Q: A histidine in a loop of Malacoplasma pantetheine-phosphate adenylyltransferase sits against two binding loops of this nanobody. These are the sequences.

Target: MNNKKNAAIFPGTFEVFHLGHVDILKKALKLFKKVYVVVSNNPEKDPKTLDQRFLRTKIVLQQLKLANVEVVKNEGRTIDIANKLECYYIIRGVRNNFDLDYEIKLYDSYKEINHNFETILLISDYEFRKLSSTRILRSLKNEK

Starting nanobody: EVQLVESGGGLVQAGGSLRLSCVASGIKLSLLGPAWYRQPPGNERDWVATIVLSATAYADSVKGRFTVSRDNAKNTLYLQMNSLEPEDTATYYCWDGYYDIWGQGTLVTVSS

The predicted pose of the binder on its target:
């Protein structure tokens, strides 16, 4: 489609780049000519794993041969890499209302820094929303 | 009930081989990026191998010696471990790659 935007970033921790991530990435590529997969630090995770997460994400995406995807490593804030790449569209997946609430708060924090940023929320396919029911998993983990 | 159950661990001589299995129930591994991790005695749990669709990735320490694979019909993840070294001694864990579900682990001991 000739009306695609130039580029977007798809940021995440990507402990393992799984099929739910692939689902969202493919949807983003219908809207953008290029997507940067940004492997980022997570405050709740050991930052020493960043290089390993970056490398394995790059290997997986290269072997899947998805055109117009570039994997980048980000040691700082997502907004900093977005500015460096001059890429003002942030792709995030949404599986449920908890994801939505989180993404709204995150979007507000981006707008405080730079009004040009936009978050595009893509709905995960049913199979990934079904599997991502955190409430069910919490019940199973807390079972007595 | 969602479960991951590892098997295939044991005692093996250096240079030997083992094949680990991880059978999943209540979750479809083919839709996820399942992985093997290992925890050496007294150490942190380290990533070993991942499979997503047809793509595989390995930690440097096992590349060329270990092969991850799966059988989608059996909902089972495999780790073929060849040319085992004493440094490979660890409890090996299966991770579902999505919900943060782990198996109980299977112990691999590689003797000199």
């Amino acid at each position: 489609m000739n009306n695609k935007k130039n580029a977007a970033i798809f940021p995440g921790t990507f402990e393992v780049f799984h099929l739910g991530h692939v689902d969202i990435l493919k949807k983003a590529l219908k809207l953008f000519k290029k997507v940067y997969v940004v492997v980022s630090n997570n405050p709740e995770k050991d930052p020493k794993t960043l290089d390993q997460r970056f490398l394995r994400t790059k290997i997986v995406l290269q072997q899947l041969k998805l055109a117009n995807v570039e994997v980048v490593k980000n040691e700082g804030r997502t907004i900093d890499i977005a500015n460096k790449l001059e890429c003002y569209y942030i792709i995030r997946g949404v599986r449920n209302n908890f994801d939505l609430d989180y993404e709204i708060k995150l979007y507000d924090s981006y707008k405080e820094i730079n009004h040009n940023f936009e978050t595009i929320l893509l709905i995960s396919d049913y199979e990934f929303r079904k599997l991502s029911s955190t409430r069910i998993l919490r019940s199973l983990k807390n079972e007595k | 009930e969602v479960q991951l159950v590892e098997s295939g661990g044991g005692l093996v001589q250096a240079g030997g081989s083992l094949r680990l299995s991880c059978v999943a129930s209540g979750i479809k591994l083919s839709l996820l990026g399942p992985a093997w991790y290992r925890q050496p005695p007294g150490n942190e749990r380290d990533w070993v191998a991942t499979i997503v669709l047809s793509a595989t990735a390995y930690a440097d320490s096992v590349k060329g010696r270990f092969t991850v694979s799966r059988d989608n019909a059996k909902n089972t993840l495999y780790l073929q471990m060849n040319s085992l070294e004493p440094e490979d001694t660890a409890t090996y864990y299966c991770w579902d790659g999505y919900y943060d579900i782990w198996g109980q682990g299977t112990l691999v001991t590689v003797s000199s």

How are its mutants judged?

A: Structures and outcomes alike are computed, not measured, with each effect drawn from comparing predicted interfaces. Numbering runs sequentially along each chain, so that histidine is the target's His18. Mutated residues are the nanobody's, and the residues they touch are the target's.

Q: In CDR1, Leu32 grazes His18, Leu19 and Leu131; in CDR2, Thr50 rests on Val16. Is the nanobody a worse binder after p.Leu32Met and p.Thr50Ala?

A: Yes, it is predicted to bind worse, so the starting design remains the current lead. Both positions keep their partners. Alanine may cover Val16 less well, but the methionine could also be responsible.

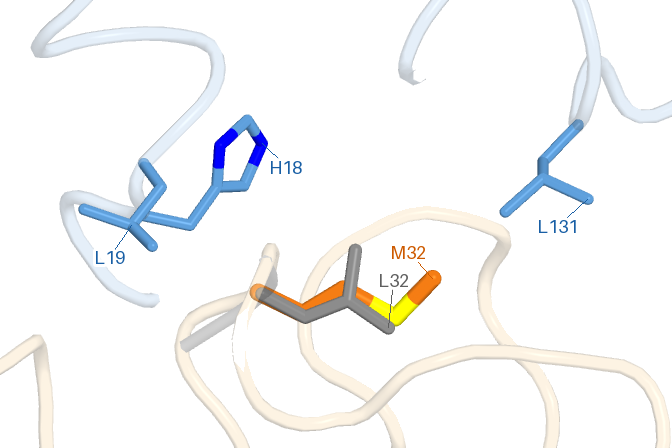
p.Leu32Met near His18, Leu19 and Leu131, with the old side chain gray, the new one orange and target residues blue. Each close-up shows one of several predicted models, with close polar atoms joined by dashes; the text counts only contacts that most of the models share.

Q: Thr56 in CDR2 has a backbone hydrogen bond to Gln63. Tyr99 in CDR3 lies against Leu131 and Leu137, hydrogen-bonding to Leu131's backbone. Do p.Thr56Ile and p.Tyr99His bring stronger binding?

A: No, predicted binding roughly matches the current lead, and neither is kept. Ile56 retains the backbone bond. His99 stays on Leu131 but trades its other contacts for packing and a backbone bond with Arg135, perhaps an even exchange.

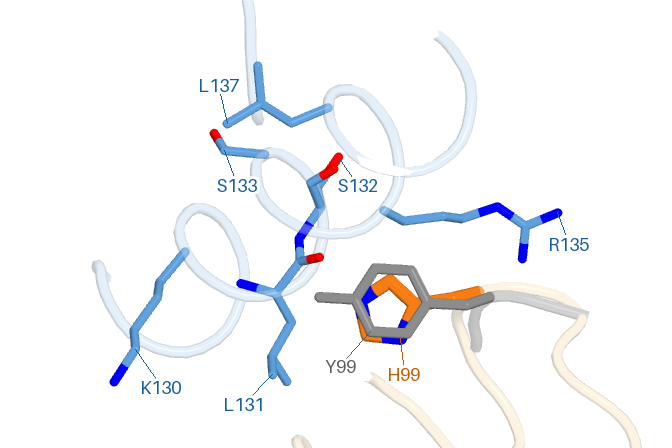
p.Tyr99His beside Leu131, Arg135 and Leu137.

Q: Tyr98 in CDR3 touches His18 and Ser132 and hydrogen-bonds to Phe128's backbone. Would a mutant with p.Tyr98Glu and p.Tyr99Phe, next door on Leu131 and Leu137, bind less well?

A: No, it is predicted to bind better and becomes the current lead. Glu98 hydrogen-bonds to His18 and forms a salt bridge with the target's Arg95. Phe99 lies against Leu131, Ser132 and Arg135, with a backbone bond to the arginine. An acid plausibly suits these basic surroundings, though the two mutations cannot be credited separately.

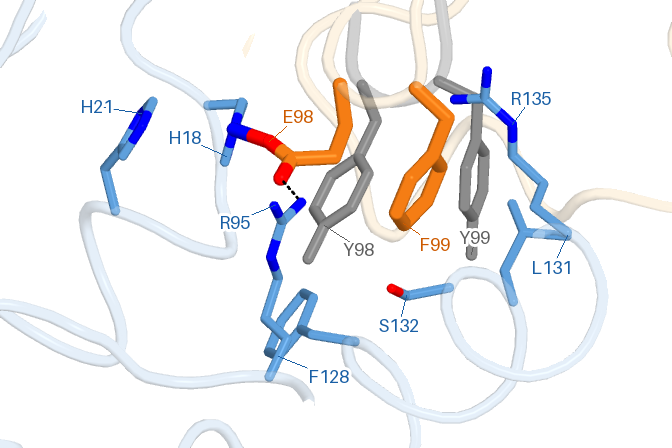
p.Tyr98Glu and p.Tyr99Phe among His18, Arg95, Leu131 and Arg135.

Q: Also in CDR3, Gly97 brushes Val16 and His18, and Asp100 just reaches Arg135. Do p.Gly97Ile and p.Asp100Tyr cost any binding?

A: Yes, the predicted loss is large, and both are dropped. The mutant has no reliable pose, so crowding where the glycine was, or losing an acid near Arg135, are only guesses.

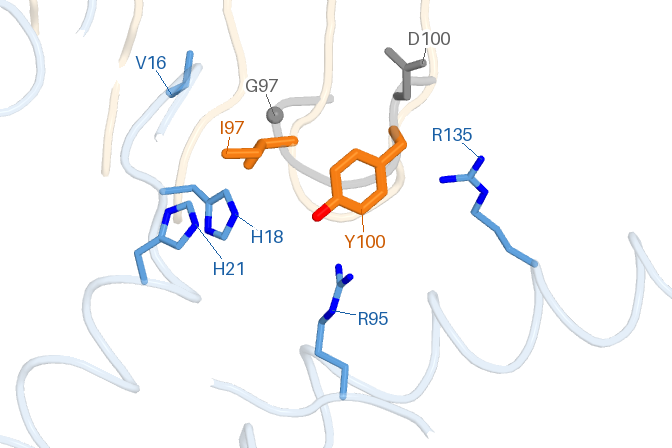
p.Gly97Ile and p.Asp100Tyr laid onto the earlier pose, near Val16, His18 and Arg135.

Q: Pro34 in CDR1 makes no consistent contact with the target. Is the nanobody a worse binder after p.Pro34Ala?

A: No, it is predicted to bind better, and Ala34 joins the current lead. It has no steady contact either, but Glu98 gains a hydrogen bond to Gly20's backbone while Phe99 leaves Ser132. The effect looks indirect; removing proline's rigid ring may let the loops settle differently.

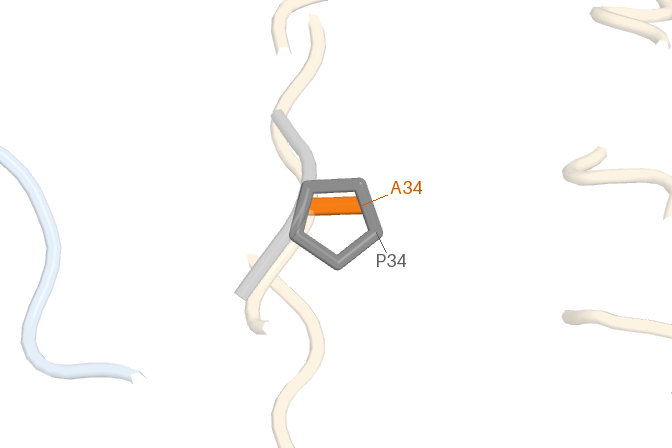
p.Pro34Ala, with no target residue close enough to draw.

Q: Ala57 in CDR2 sits against the helical residues Arg56 and Ile59. Does p.Ala57Leu strengthen binding?

A: No, predicted binding weakens sharply, so alanine stays. Leucine also reaches Val60, but the nanobody's Trp47 loses Gln52, its Ala55 loses Leu64, and Glu98 loses the Gly20 bond. The extra bulk probably nudges the nanobody out of position.

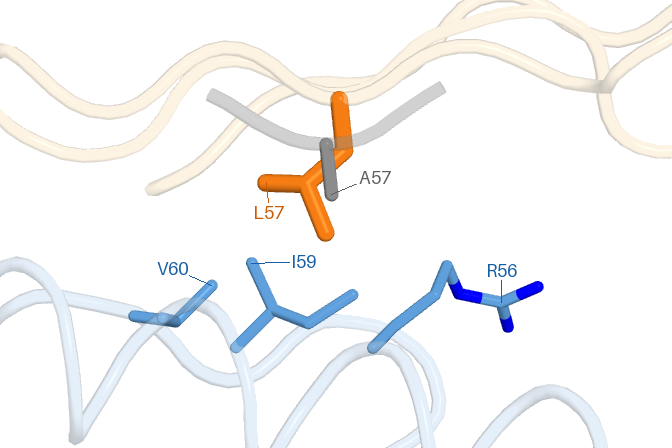
p.Ala57Leu against Arg56, Ile59 and Val60.

Q: Leu31 in CDR1 leans on Glu127. Would the p.Leu31Pro mutant bind less well?

A: Yes, far less well in the prediction, and it is set aside. No dependable pose emerges. Proline shortens the side chain and restricts the backbone, which may distort CDR1.

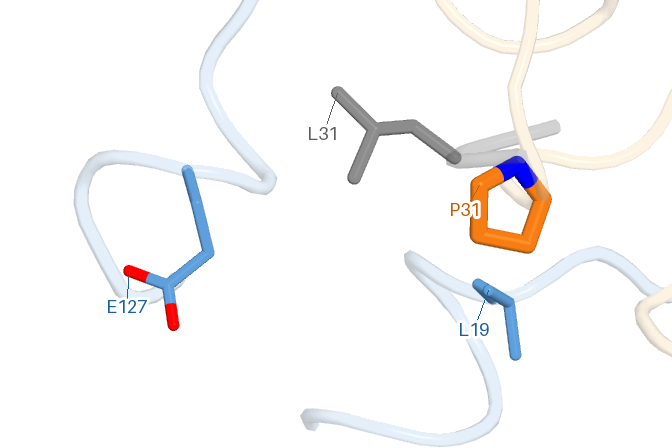
p.Leu31Pro near Leu19 and Glu127.

Q: Ser30 in CDR1 skims Leu19. Glu98 touches His18 and Leu131 and hydrogen-bonds to His18 and Gly20's backbone. Do p.Ser30Thr and p.Glu98Tyr cost anything?

A: Yes, much of the predicted binding is lost, and neither is retained. The pose becomes uncertain. Losing the glutamate's bonds might matter, but the starting design also has Tyr98, so the threonine or the combination could be responsible.

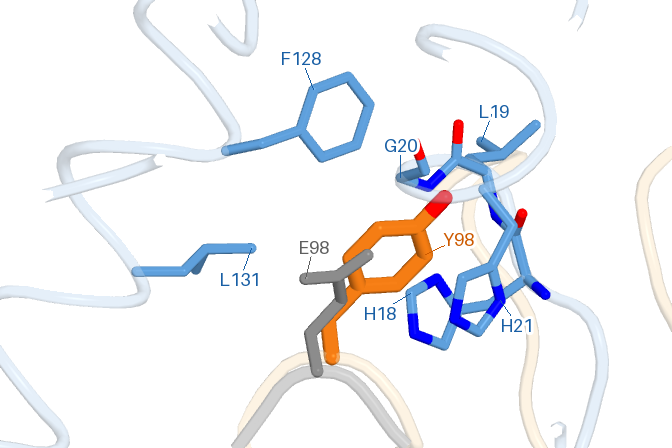
p.Glu98Tyr laid onto the earlier pose, beside His18, Gly20 and Leu131.

Q: Leu31 meets Glu127, and Ala55 in CDR2 nestles against Val60, Gln63 and Leu64. Is the nanobody a worse binder after p.Leu31Met and p.Ala55Lys?

A: Yes, it is predicted to be much worse, with no trustworthy pose, so the current lead stands. A long, charged lysine seems ill suited to that largely hydrophobic patch, though the methionine may contribute.

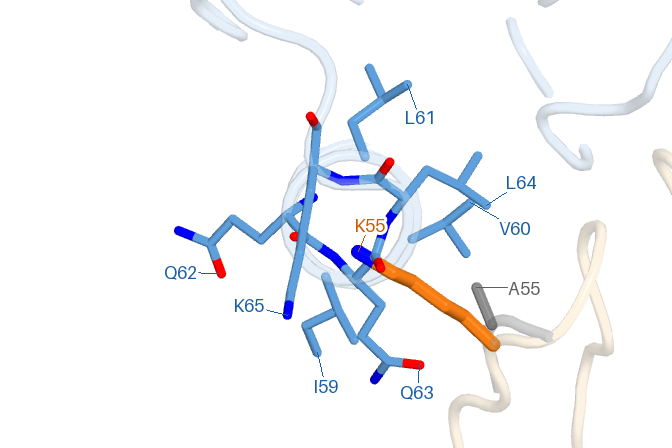
p.Ala55Lys laid onto the earlier pose, by Val60, Gln63 and Leu64.

Q: Thr50 touches only Val16. Does p.Thr50His bring stronger binding?

A: Yes, stronger binding is predicted, and this mutant becomes the current lead. His50 keeps Val16 and adds Arg56 and Val60, although the nanobody's Trp47 lets go of Gln52. The ring probably fills space between the target's loop and helix, which also fits the poorer result of the mutant containing Ala50.

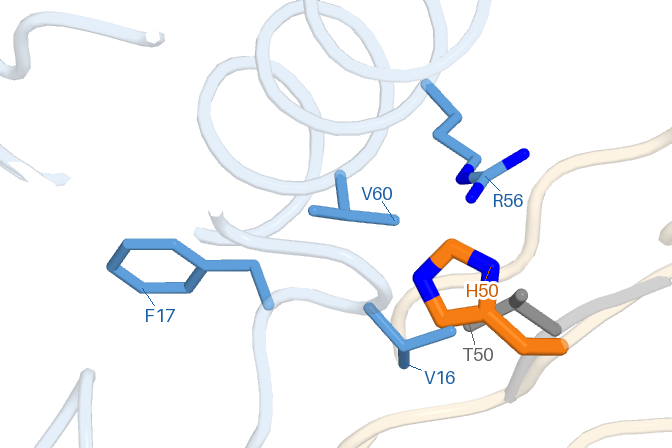
p.Thr50His among Val16, Arg56 and Val60.

Q: Ser30 lightly touches Leu19, while Phe99 lies on Leu131 and Arg135, with a backbone bond to the latter. Would a mutant with p.Ser30Gln and p.Phe99Met bind less well?

A: No, it is expected to bind better, and both enter the current lead. Gln30 still only grazes Leu19. Met99 loses the backbone bond but packs along Leu131, Thr134 and Arg135. Its flexible chain may follow that helix better than a ring, though Gln30 could share the credit.

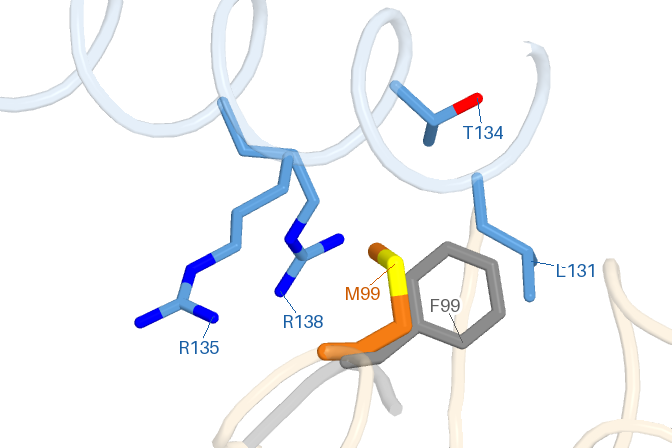
p.Phe99Met alongside Leu131, Thr134 and Arg135.

Q: Ile27 in CDR1 rests on Leu131. Does p.Ile27Val cost any binding?

A: No, predicted binding holds about level, and the current lead keeps isoleucine. Valine still reaches Leu131, so the extra carbon seems to add little.

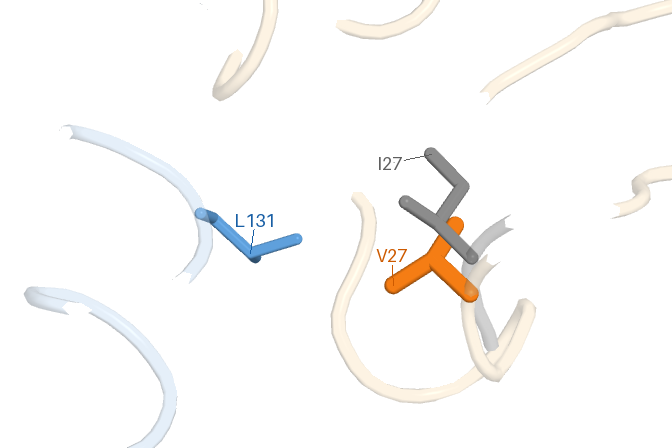
p.Ile27Val next to Leu131.

Q: Glu98 now touches His18 and Leu131, with a hydrogen bond to His18 and a backbone bond to Arg135, which Asp100 only brushes. Is the nanobody a worse binder after p.Glu98Tyr and p.Asp100Glu?

A: No, it is predicted to bind about the same, and the current lead is unchanged. Tyr98 packs against His18, Arg95, Phe128 and Leu131 and bonds to Phe128's backbone, while the longer Glu100 forms a salt bridge with Arg135. These may offset the lost bonds. Tyrosine therefore appears tolerable at 98, depending on its company.

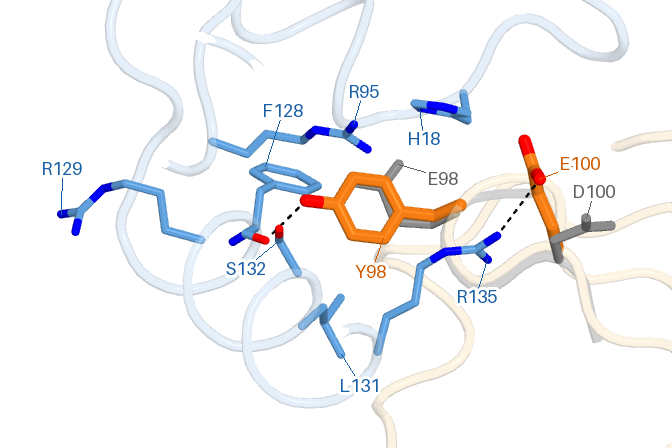
p.Glu98Tyr and p.Asp100Glu near His18, Arg95, Phe128 and Arg135.

Q: Gly33 in CDR1 skirts Val16 and His18, and Ala57 now touches just Arg56. Do p.Gly33Lys and p.Ala57Val strengthen binding?

A: No, predicted binding falls steeply, no convincing pose remains, and both are discarded. Either could cause crowding: lysine is far larger than glycine, and valine enlarges a position where leucine fares badly.

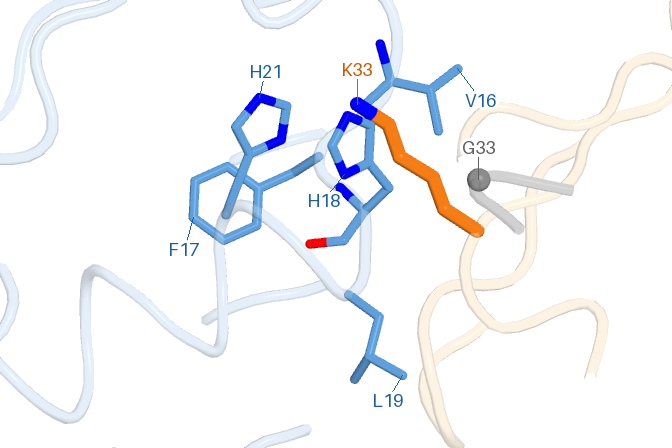
p.Gly33Lys laid onto the earlier pose, near Val16 and His18.

Q: Thr56 bonds to Gln63 through the backbone. Would the p.Thr56Arg mutant bind less well?

A: No, about as well in the prediction, so threonine stays. The bond persists, as it does with isoleucine, suggesting that this side chain matters little.

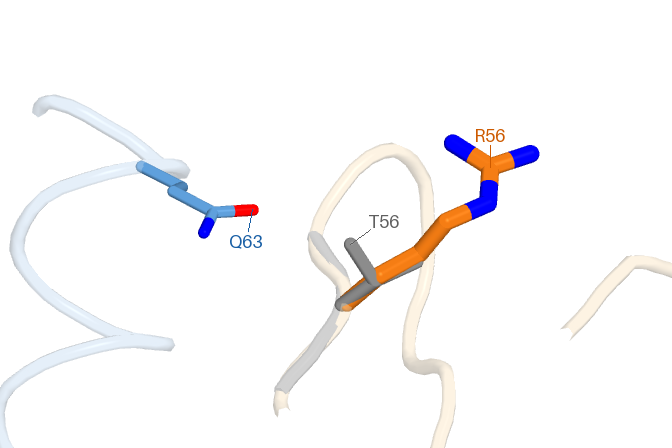
p.Thr56Arg beside Gln63.

Q: Which design is best overall?

A: The one carrying p.Ser30Gln, p.Pro34Ala, p.Thr50His, p.Tyr98Glu and p.Phe99Met, the last following p.Tyr99Phe. It has a confidently modelled interface and is predicted to bind far better than the starting nanobody.

Final nanobody: EVQLVESGGGLVQAGGSLRLSCVASGIKLQLLGAAWYRQPPGNERDWVAHIVLSATAYADSVKGRFTVSRDNAKNTLYLQMNSLEPEDTATYYCWDGEMDIWGQGTLVTVSS

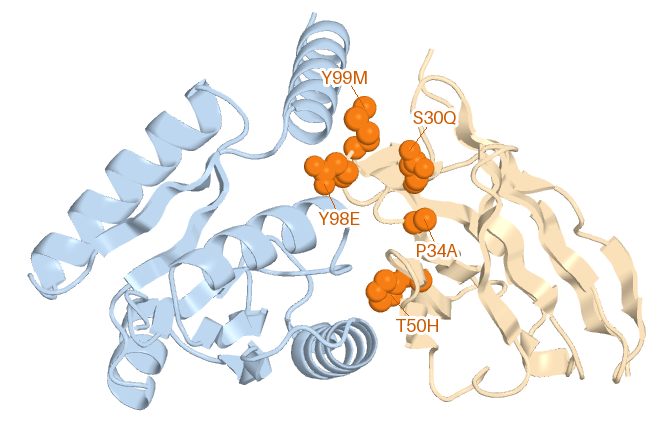
The final complex, with the target pale blue, the nanobody pale orange and the side chains that differ from the start as orange spheres.

Q: What does this target want from a binder?

A: The predictions favor close packing on two helical patches and the loop around His18. On one patch, the nanobody's His50 links the target's Val16 to Arg56 and Val60, while its Val52, Leu53 and Ala55 supply hydrophobic contact around Val60 and Leu64. On the other, the target's Leu131 takes greasy side chains from positions 27 and 99, with methionine at 99 in the best design.

At the loop, the nanobody's Tyr37 hydrogen-bonds to Glu15, its Trp95 covers Glu15 and Val16, and its Glu98 bonds to His18. Tyr98 paired with Glu100 does about as well. Alanine is preferred over proline at 34, and position 56 is forgiving.

The predictions argue against proline at 31 and bulk at 57. Enlarging the nanobody's Gly33, Ala55 or Gly97 also looks risky, although each is seen only alongside a second mutation.